# Fitting a nanobody to ribosomal protein eS24

How should a nanobody cover a surface where greasy and charged side chains lie close together? This site on small ribosomal subunit protein eS24, from an unclassified Candidatus Bathyarchaeota, presents leucines, prolines and a tyrosine alongside arginines. Burying the first group releases water, while burying an arginine is costly unless a polar partner meets it.

Target sequence: MDIEVLEEFYNPLLERREVRFQVKHPGSATPERFKVRQALREVFNVDLDRLFILRLVTKTGMNVSEGICHIYENPENVKYLVPRHIYVKNLPPEERAKLKEAR

Starting nanobody (VHH): QVQLVETGGGLVQPGGSLRLSCTASGFDVKDNSMTWYRQAPGKQRELVAVILALNGKTNYTDSVRGRFTISRDNTKNMVYLQMNSLKPEDTAVYYCNVLDGDSWGQGTQVTVSS

Co-folded model of the target and the binder:
């Protein structure tokens, strides 16, 4: 998959970078959200605990997905700024499975 | 299902004060970081103030810091914006929202004119 950064804005009130991006995946199905998150980590050279995908949408019948991710200056702000349902969607599949079994 | 109703706007002279109120339904204000945005005619909506979930810390854009105060009442499920020392540049429609939310109310008009 190929990642293209379309826009980036620094939000000083929230101390985060707000990034709009595209994922081009010719000949492939829609990529798994965690794999996209890992690719973005490599693009921005940041730890995963600072980077969260807010939205990722694939256009029907197309090999392109568009998304928004946020990169936090301080990972300790994540618990205040990232809702639980977004946080869970960003977890690796095995960690999501553990949360389901833990109730 | 998420609804936001802003009230308290009006016409005020420079140097005056207004208190905006936001009634939220469909979610609990205490569990969410809450924001105020404003939008002047022909301009993009801009983030003005935030109050964080859990710890209640606040932050503001530089143009309003020291003049505006965001607060909340978790028992009434309301968010407030106290606006002091108002300037003509503060003229806009003001909106509250949950942080990163995509459901918007009608907003409340604030007009600062001599």
């Amino acid at each position: 998959m190929d990642i293209e950064v379309l826009e980036e804005f620094y939000n000083p009130l929230l101390e985060r970078r707000e990034v709009r991006f595209q994922v081009k995946h010719p000949g492939s199905a829609t990529p798994e959200r965690f794999k996209v998150r890992q690719a973005l980590r490599e693009v921005f050279n940041v730890d995963l605990d600072r980077l969260f995908i807010l939205r990722l949408v694939t256009k029907t019948g197309m090999n392109v997905s568009e998304g928004i991710c946020h990169i936090y200056e301080n990972p300790e702000n994540v618990k205040y700024l990232v809702p639980r349902h977004i946080y869970v969607k960003n977890l690796p599949p095995e960690e999501r499975a553990k949360l389901k079994e833990a109730r | 299902q998420v609804q936001l109703v802003e009230t308290g706007g009006g016409l005020v002279q420079p140097g005056g004060s207004l208190r905006l109120s936001c009634t939220a339904s469909g979610f609990d204000v205490k569990d969410n970081s809450m924001t105020w945005y404003r939008q002047a005619p022909g301009k993009q909506r801009e983030l003005v103030a935030v109050i964080l979930a859990l710890n209640g810390k606040t932050n503001y854009t530089d143009s309003v810091r020291g003049r505006f105060t965001i607060s909340r009442d978790n028992t009434k499920n309301m968010v407030y914006l106290q606006m002091n020392s108002l300037k003509p540049e503060d003229t806009a429609v003001y909106y509250c929202n949950v942080l990163d939310g995509d459901s918007w109310g009608q907003g409340t008009q604030v007009t600062v004119s001599s």

Both chains are numbered sequentially, with no antibody scheme. All structures here are computed, and the effects on binding are estimates that no experiment has tested. Each mutant is built on and compared with the baseline, the best design so far.

## V50F

In the binder's CDR2, V50 rests against target L14. With phenylalanine here, predicted binding is stronger. The ring reaches both L13 and L14, and that wider nonpolar cover may outweigh the losses: binder S33 and N59 give up hydrogen bonds to the target backbone, and binder L52 leaves target L81. V50F enters the baseline.

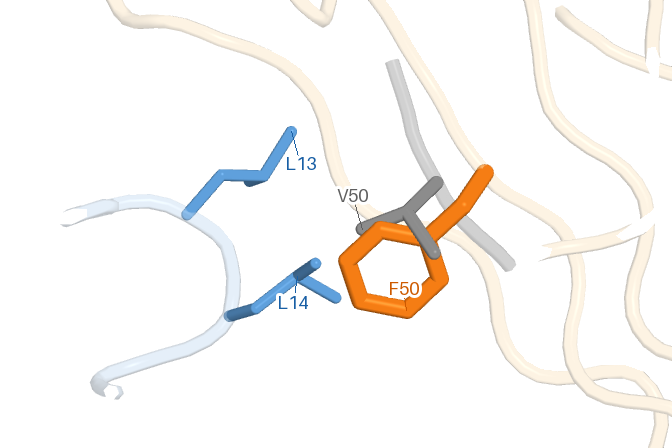
V50F beside target L13 and L14, with the old side chain gray, the new one orange and target residues blue. Each close-up shows one of several predicted models, with close polar atoms joined by dashes; some don't hold up in repeat predictions, and the text doesn't count them.

## N59D, L99Q and G101S

Binder N59 in CDR2 touches target L13. In CDR3, L99 lies against target L14 and L81, and G101 grazes target R55. The mutant ranks far lower and has no reliable bound position. A polar glutamine among leucines is a plausible cause, though the three mutations cannot be separated.

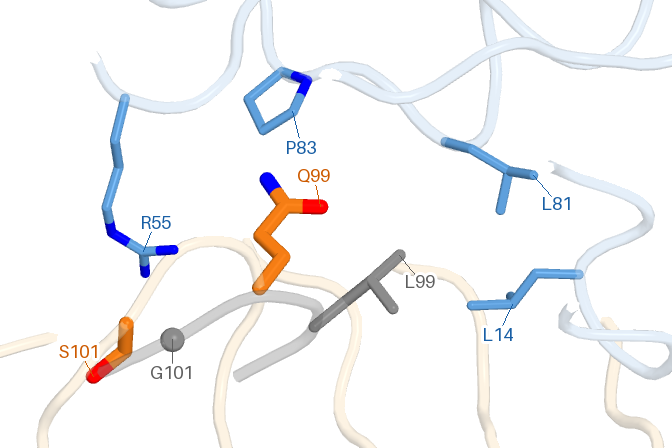
L99Q and G101S overlaid on the baseline pose, with target L14, R55, L81 and P83.

## D100L

D100 in CDR3 forms a salt bridge with target R16, contacts target L54 and hydrogen-bonds through its backbone to target R55. Leucine sharply reduces predicted binding. No dependable complex emerges, probably because R16 loses its charge partner.

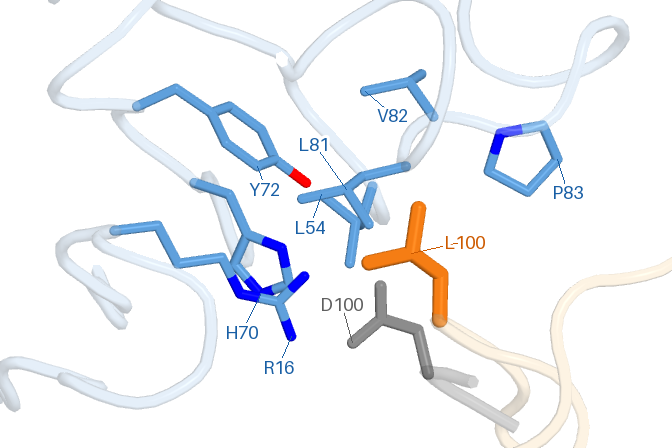
D100L among target residues including R16, L54 and H70.

## L99P, D100P and D102N

Binder L99 covers target L14 and L81, while D100 and D102 pair with target R16 and R55, respectively. The calculation strongly disfavors this mutant, leaving its placement uncertain. Both acids are gone, and consecutive prolines may also distort CDR3.

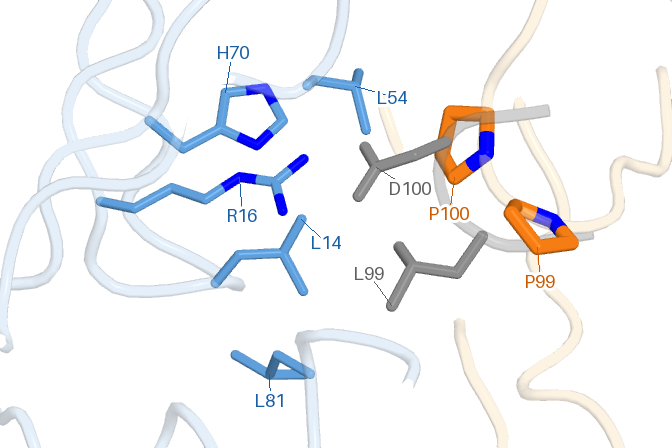
L99P and D100P overlaid on the baseline pose, near target L14, R16, L54 and L81.

## N55F and D102E

Binder N55 in CDR2 leans on target Y80, and D102 is salt-bridged to target R55. Predicted binding is much weaker. Without a trustworthy structure, either the bulky ring or the longer acid could be responsible.

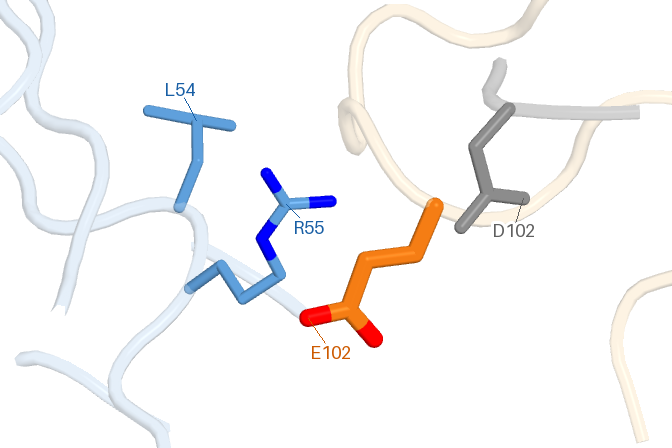
D102E beside target L54 and R55.

## L52F

L52 in CDR2 sits against target Y80. The phenylalanine mutant ranks far below the baseline. Aromatic rings can stack, but no convincing arrangement appears, so a broad, rigid side chain may fit poorly here.

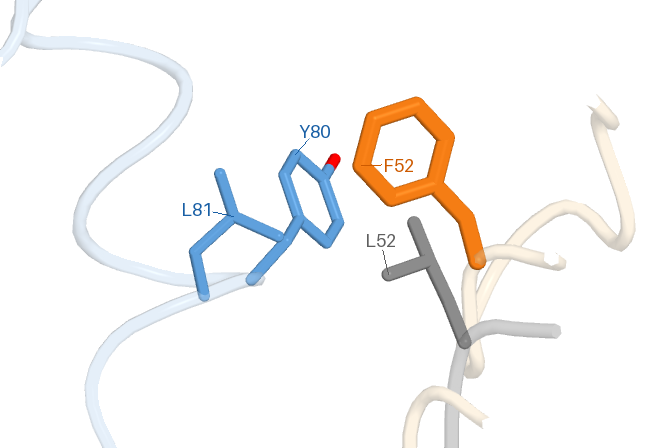
L52F with target Y80 and L81.

## F50M, N59V and L99Y

All three binder positions meet target leucines: F50 touches L13 and L14, N59 touches L13, and L99 touches L14 and L81. Predicted binding is greatly reduced, and the new contacts cannot be assigned. Tyrosine may crowd the leucine patch, but no mutation is tested alone.

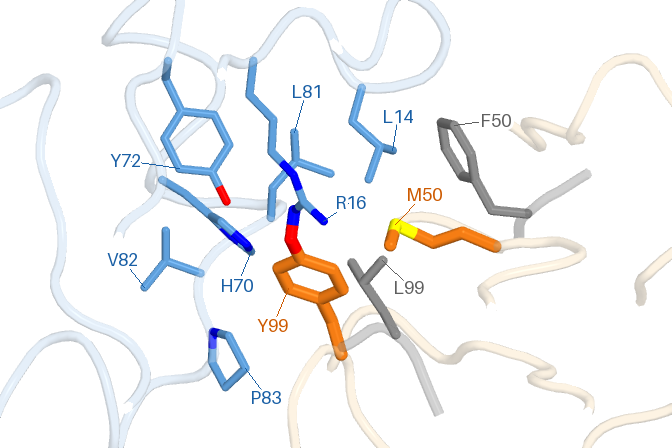
L99Y and F50M near target L14, R16 and L81.

## D100N

Binder D100, the partner of target R16, becomes an amide of nearly the same shape. This mutant is heavily disfavored by the calculation and finds no settled pose. Together with D100L, it suggests that the negative charge itself matters.

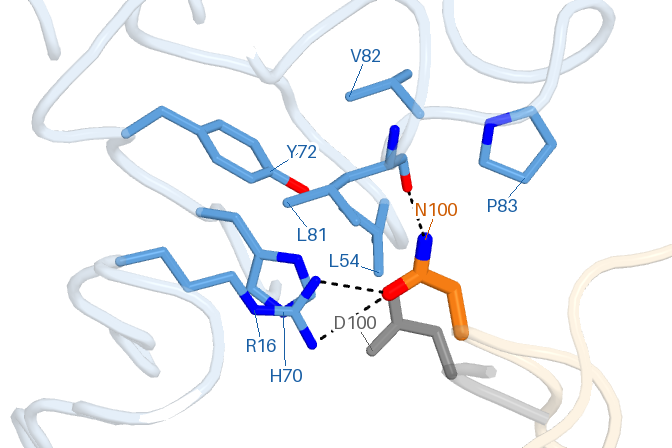
D100N among target residues including R16, L54 and H70.

## D100P and D102N

The binder acids facing target R16 and R55 are replaced, this time with L99 retained. Predicted binding is far weaker, with no reliable geometry. L99P is therefore not needed for a large loss, and removing the charge at binder position 100 remains a likely contributor.

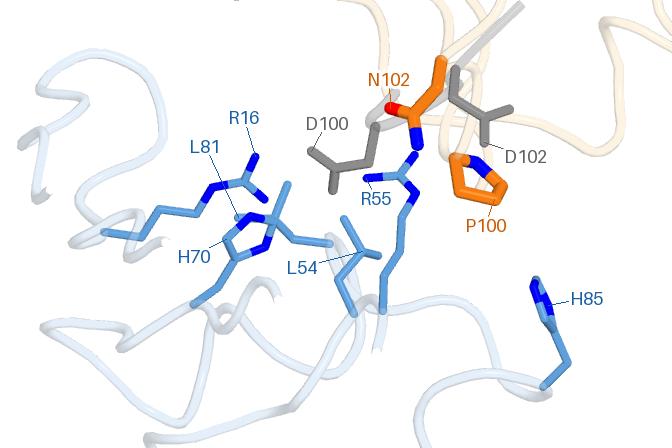
D100P and D102N overlaid on the baseline pose, near target R16, L54 and R55.

## L52Y

Tyrosine replaces binder L52 next to target Y80. The mutant ranks much lower and cannot be placed with confidence. As with phenylalanine, ring shape is a reasonable suspect, and the added hydroxyl offers no rescue.

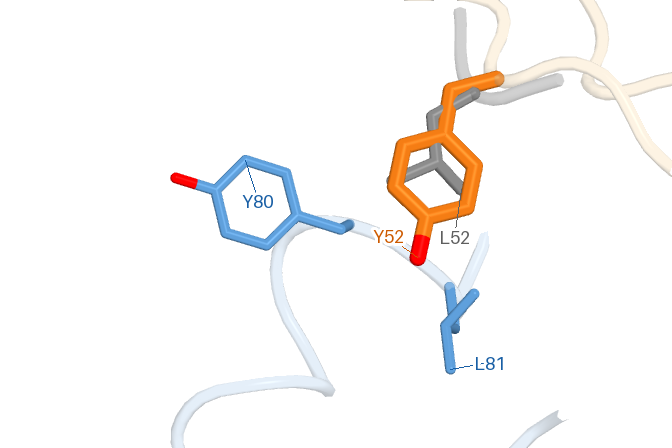
L52Y with target Y80 and L81.

## D31Y, S33A and F50V

In CDR1, D31 has no persistent target contact and S33 only brushes target Y80. Binder F50, on target L13 and L14, returns to valine. Predicted binding is improved, and this mutant becomes the baseline.

A33 now meets target L81, and V50 reaches both L13 and L14. Binder L52 regains L81, while binder A53 settles against target Y80 and makes a backbone-to-backbone hydrogen bond with it. A nonpolar methyl at position 33 may help the loops seat on this helix, although the credit cannot be divided. Y31 makes no lasting contact that would explain a contribution. The earlier advantage of F50 may depend on its neighbors.

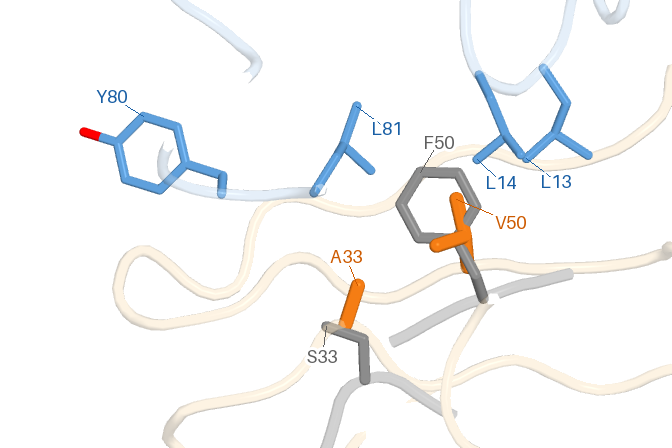
F50V and S33A with target L13, L14, Y80 and L81.

## L52V

Binder L52, now touching both target Y80 and L81, is shortened to valine. Predicted binding is essentially unchanged. Valine keeps both contacts, suggesting that a smaller aliphatic group suffices. The baseline retains leucine.

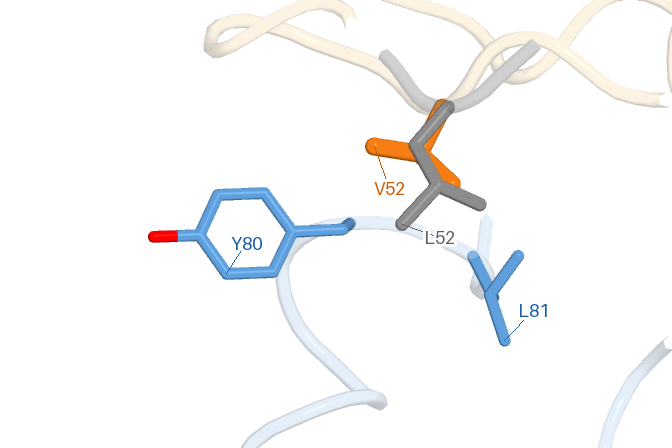
L52V with target Y80 and L81.

## L52N and D100F

Binder L52 covers target Y80 and L81, while D100 pairs with target R16 and touches target L54. The calculation strongly disfavors the double mutant and yields no credible complex. Losing the salt bridge could explain this, as in the other D100 mutants, so the effect of L52N remains unknown.

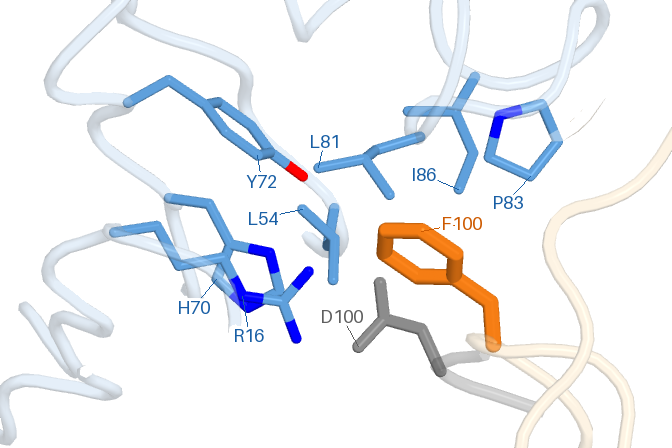
D100F among target residues including R16, L54 and H70.

## N32Y and L52K

N32 in CDR1 scarcely reaches target P83, and binder L52 lies on target Y80 and L81. The mutant ranks higher, and both mutations carry forward.

Y32 rests against P83, a common pairing of aromatic and proline rings. K52 preserves the Y80 and L81 contacts and adds a hydrogen bond to target N77. Its flexible hydrocarbon stem probably stands in for leucine while the amine reaches a polar partner. Either mutation, or both, may supply the gain.

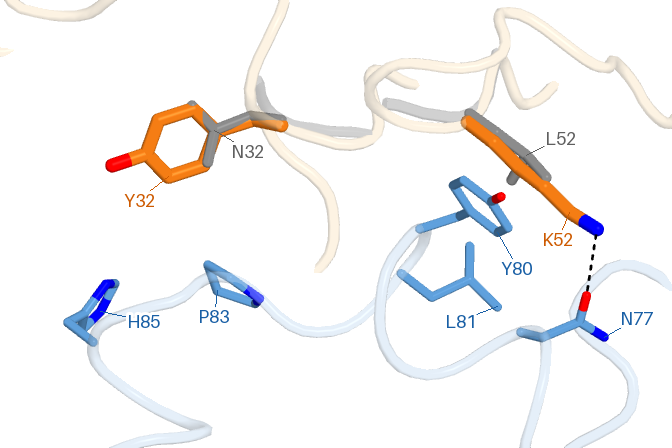
L52K and N32Y with target N77, Y80, L81, P83 and H85.

## A33Q and A53E

Binder A33 touches target L81, and A53 in CDR2 holds target Y80 through packing and a backbone hydrogen bond. Predicted binding is much reduced, with no well-defined pose. Longer polar side chains may prevent the close approach that the alanines allow, though neither mutation is isolated.

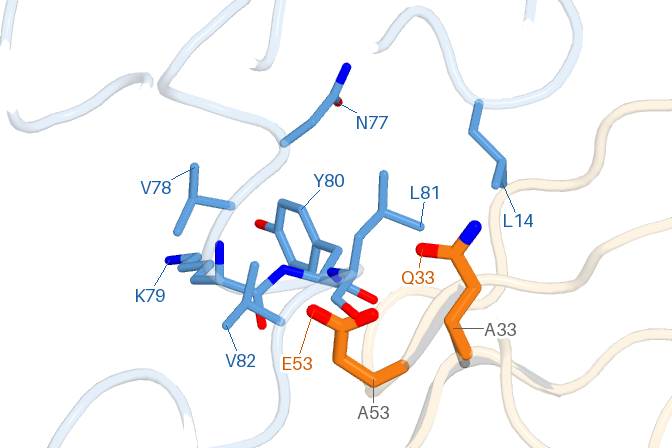
A33Q and A53E overlaid on the baseline pose, near target K79, Y80 and L81.

## K52L and N55P

Binder K52 hydrogen-bonds to target N77 and contacts Y80 and L81, while binder N55 also touches Y80. This pair ranks far lower. L52 and P55 keep the packing contacts, but the N77 bond disappears and binder L54 comes off Y80. Leucine served at position 52 in earlier baselines, so proline may add to the loss by reshaping CDR2.

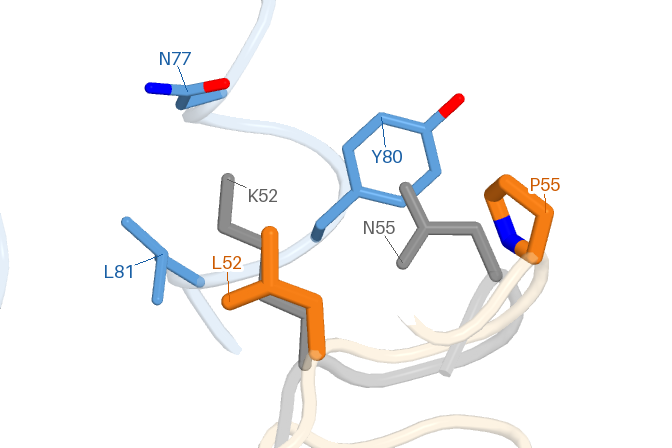
K52L and N55P with target N77, Y80 and L81.

## D31Y, N32Y, S33A and L52K together

The best design carries these four mutations, with position 50 back at its original valine. Its predicted binding is far stronger than that of the starting nanobody, and its interface is modeled with confidence.

Final sequence: QVQLVETGGGLVQPGGSLRLSCTASGFDVKYYAMTWYRQAPGKQRELVAVIKALNGKTNYTDSVRGRFTISRDNTKNMVYLQMNSLKPEDTAVYYCNVLDGDSWGQGTQVTVSS

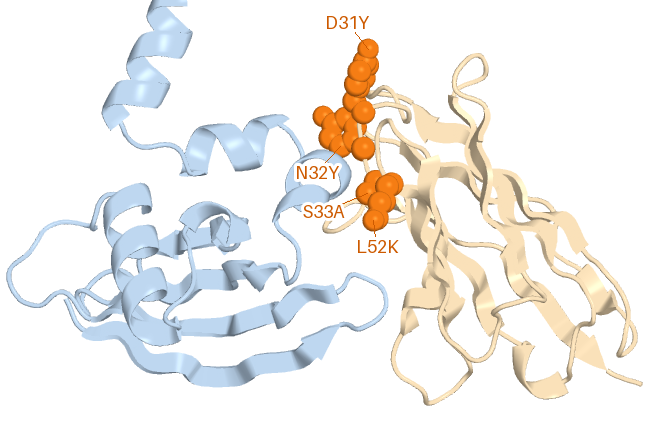
The final complex, with the target pale blue, the binder pale orange and side chains that differ from the start as orange spheres.

## What this target wants

The predictions favor an aspartate at binder position 100, facing target R16. Every mutant that replaces it ranks far lower. They also favor nonpolar cover for target L13, L14 and L81, supplied by binder framework residue L47 with V50 and L99, while binder N59 hydrogen-bonds to the L13 backbone.

Around target Y80 and L81, the favored design has small alanines at binder positions 33 and 53, with binder L54 and N55 resting on Y80. Position 52 accepts leucine or valine, and the top-ranked combination pairs a lysine there, reaching target N77, with binder Y32 on target P83.

The calculations argue against neutralizing D100 and against aromatic rings at position 52, at least alongside F50. Prolines in CDR2 or CDR3, polar replacements for L99 and long polar side chains at 33 and 53 also look unfavorable, although that evidence comes only from combined mutations.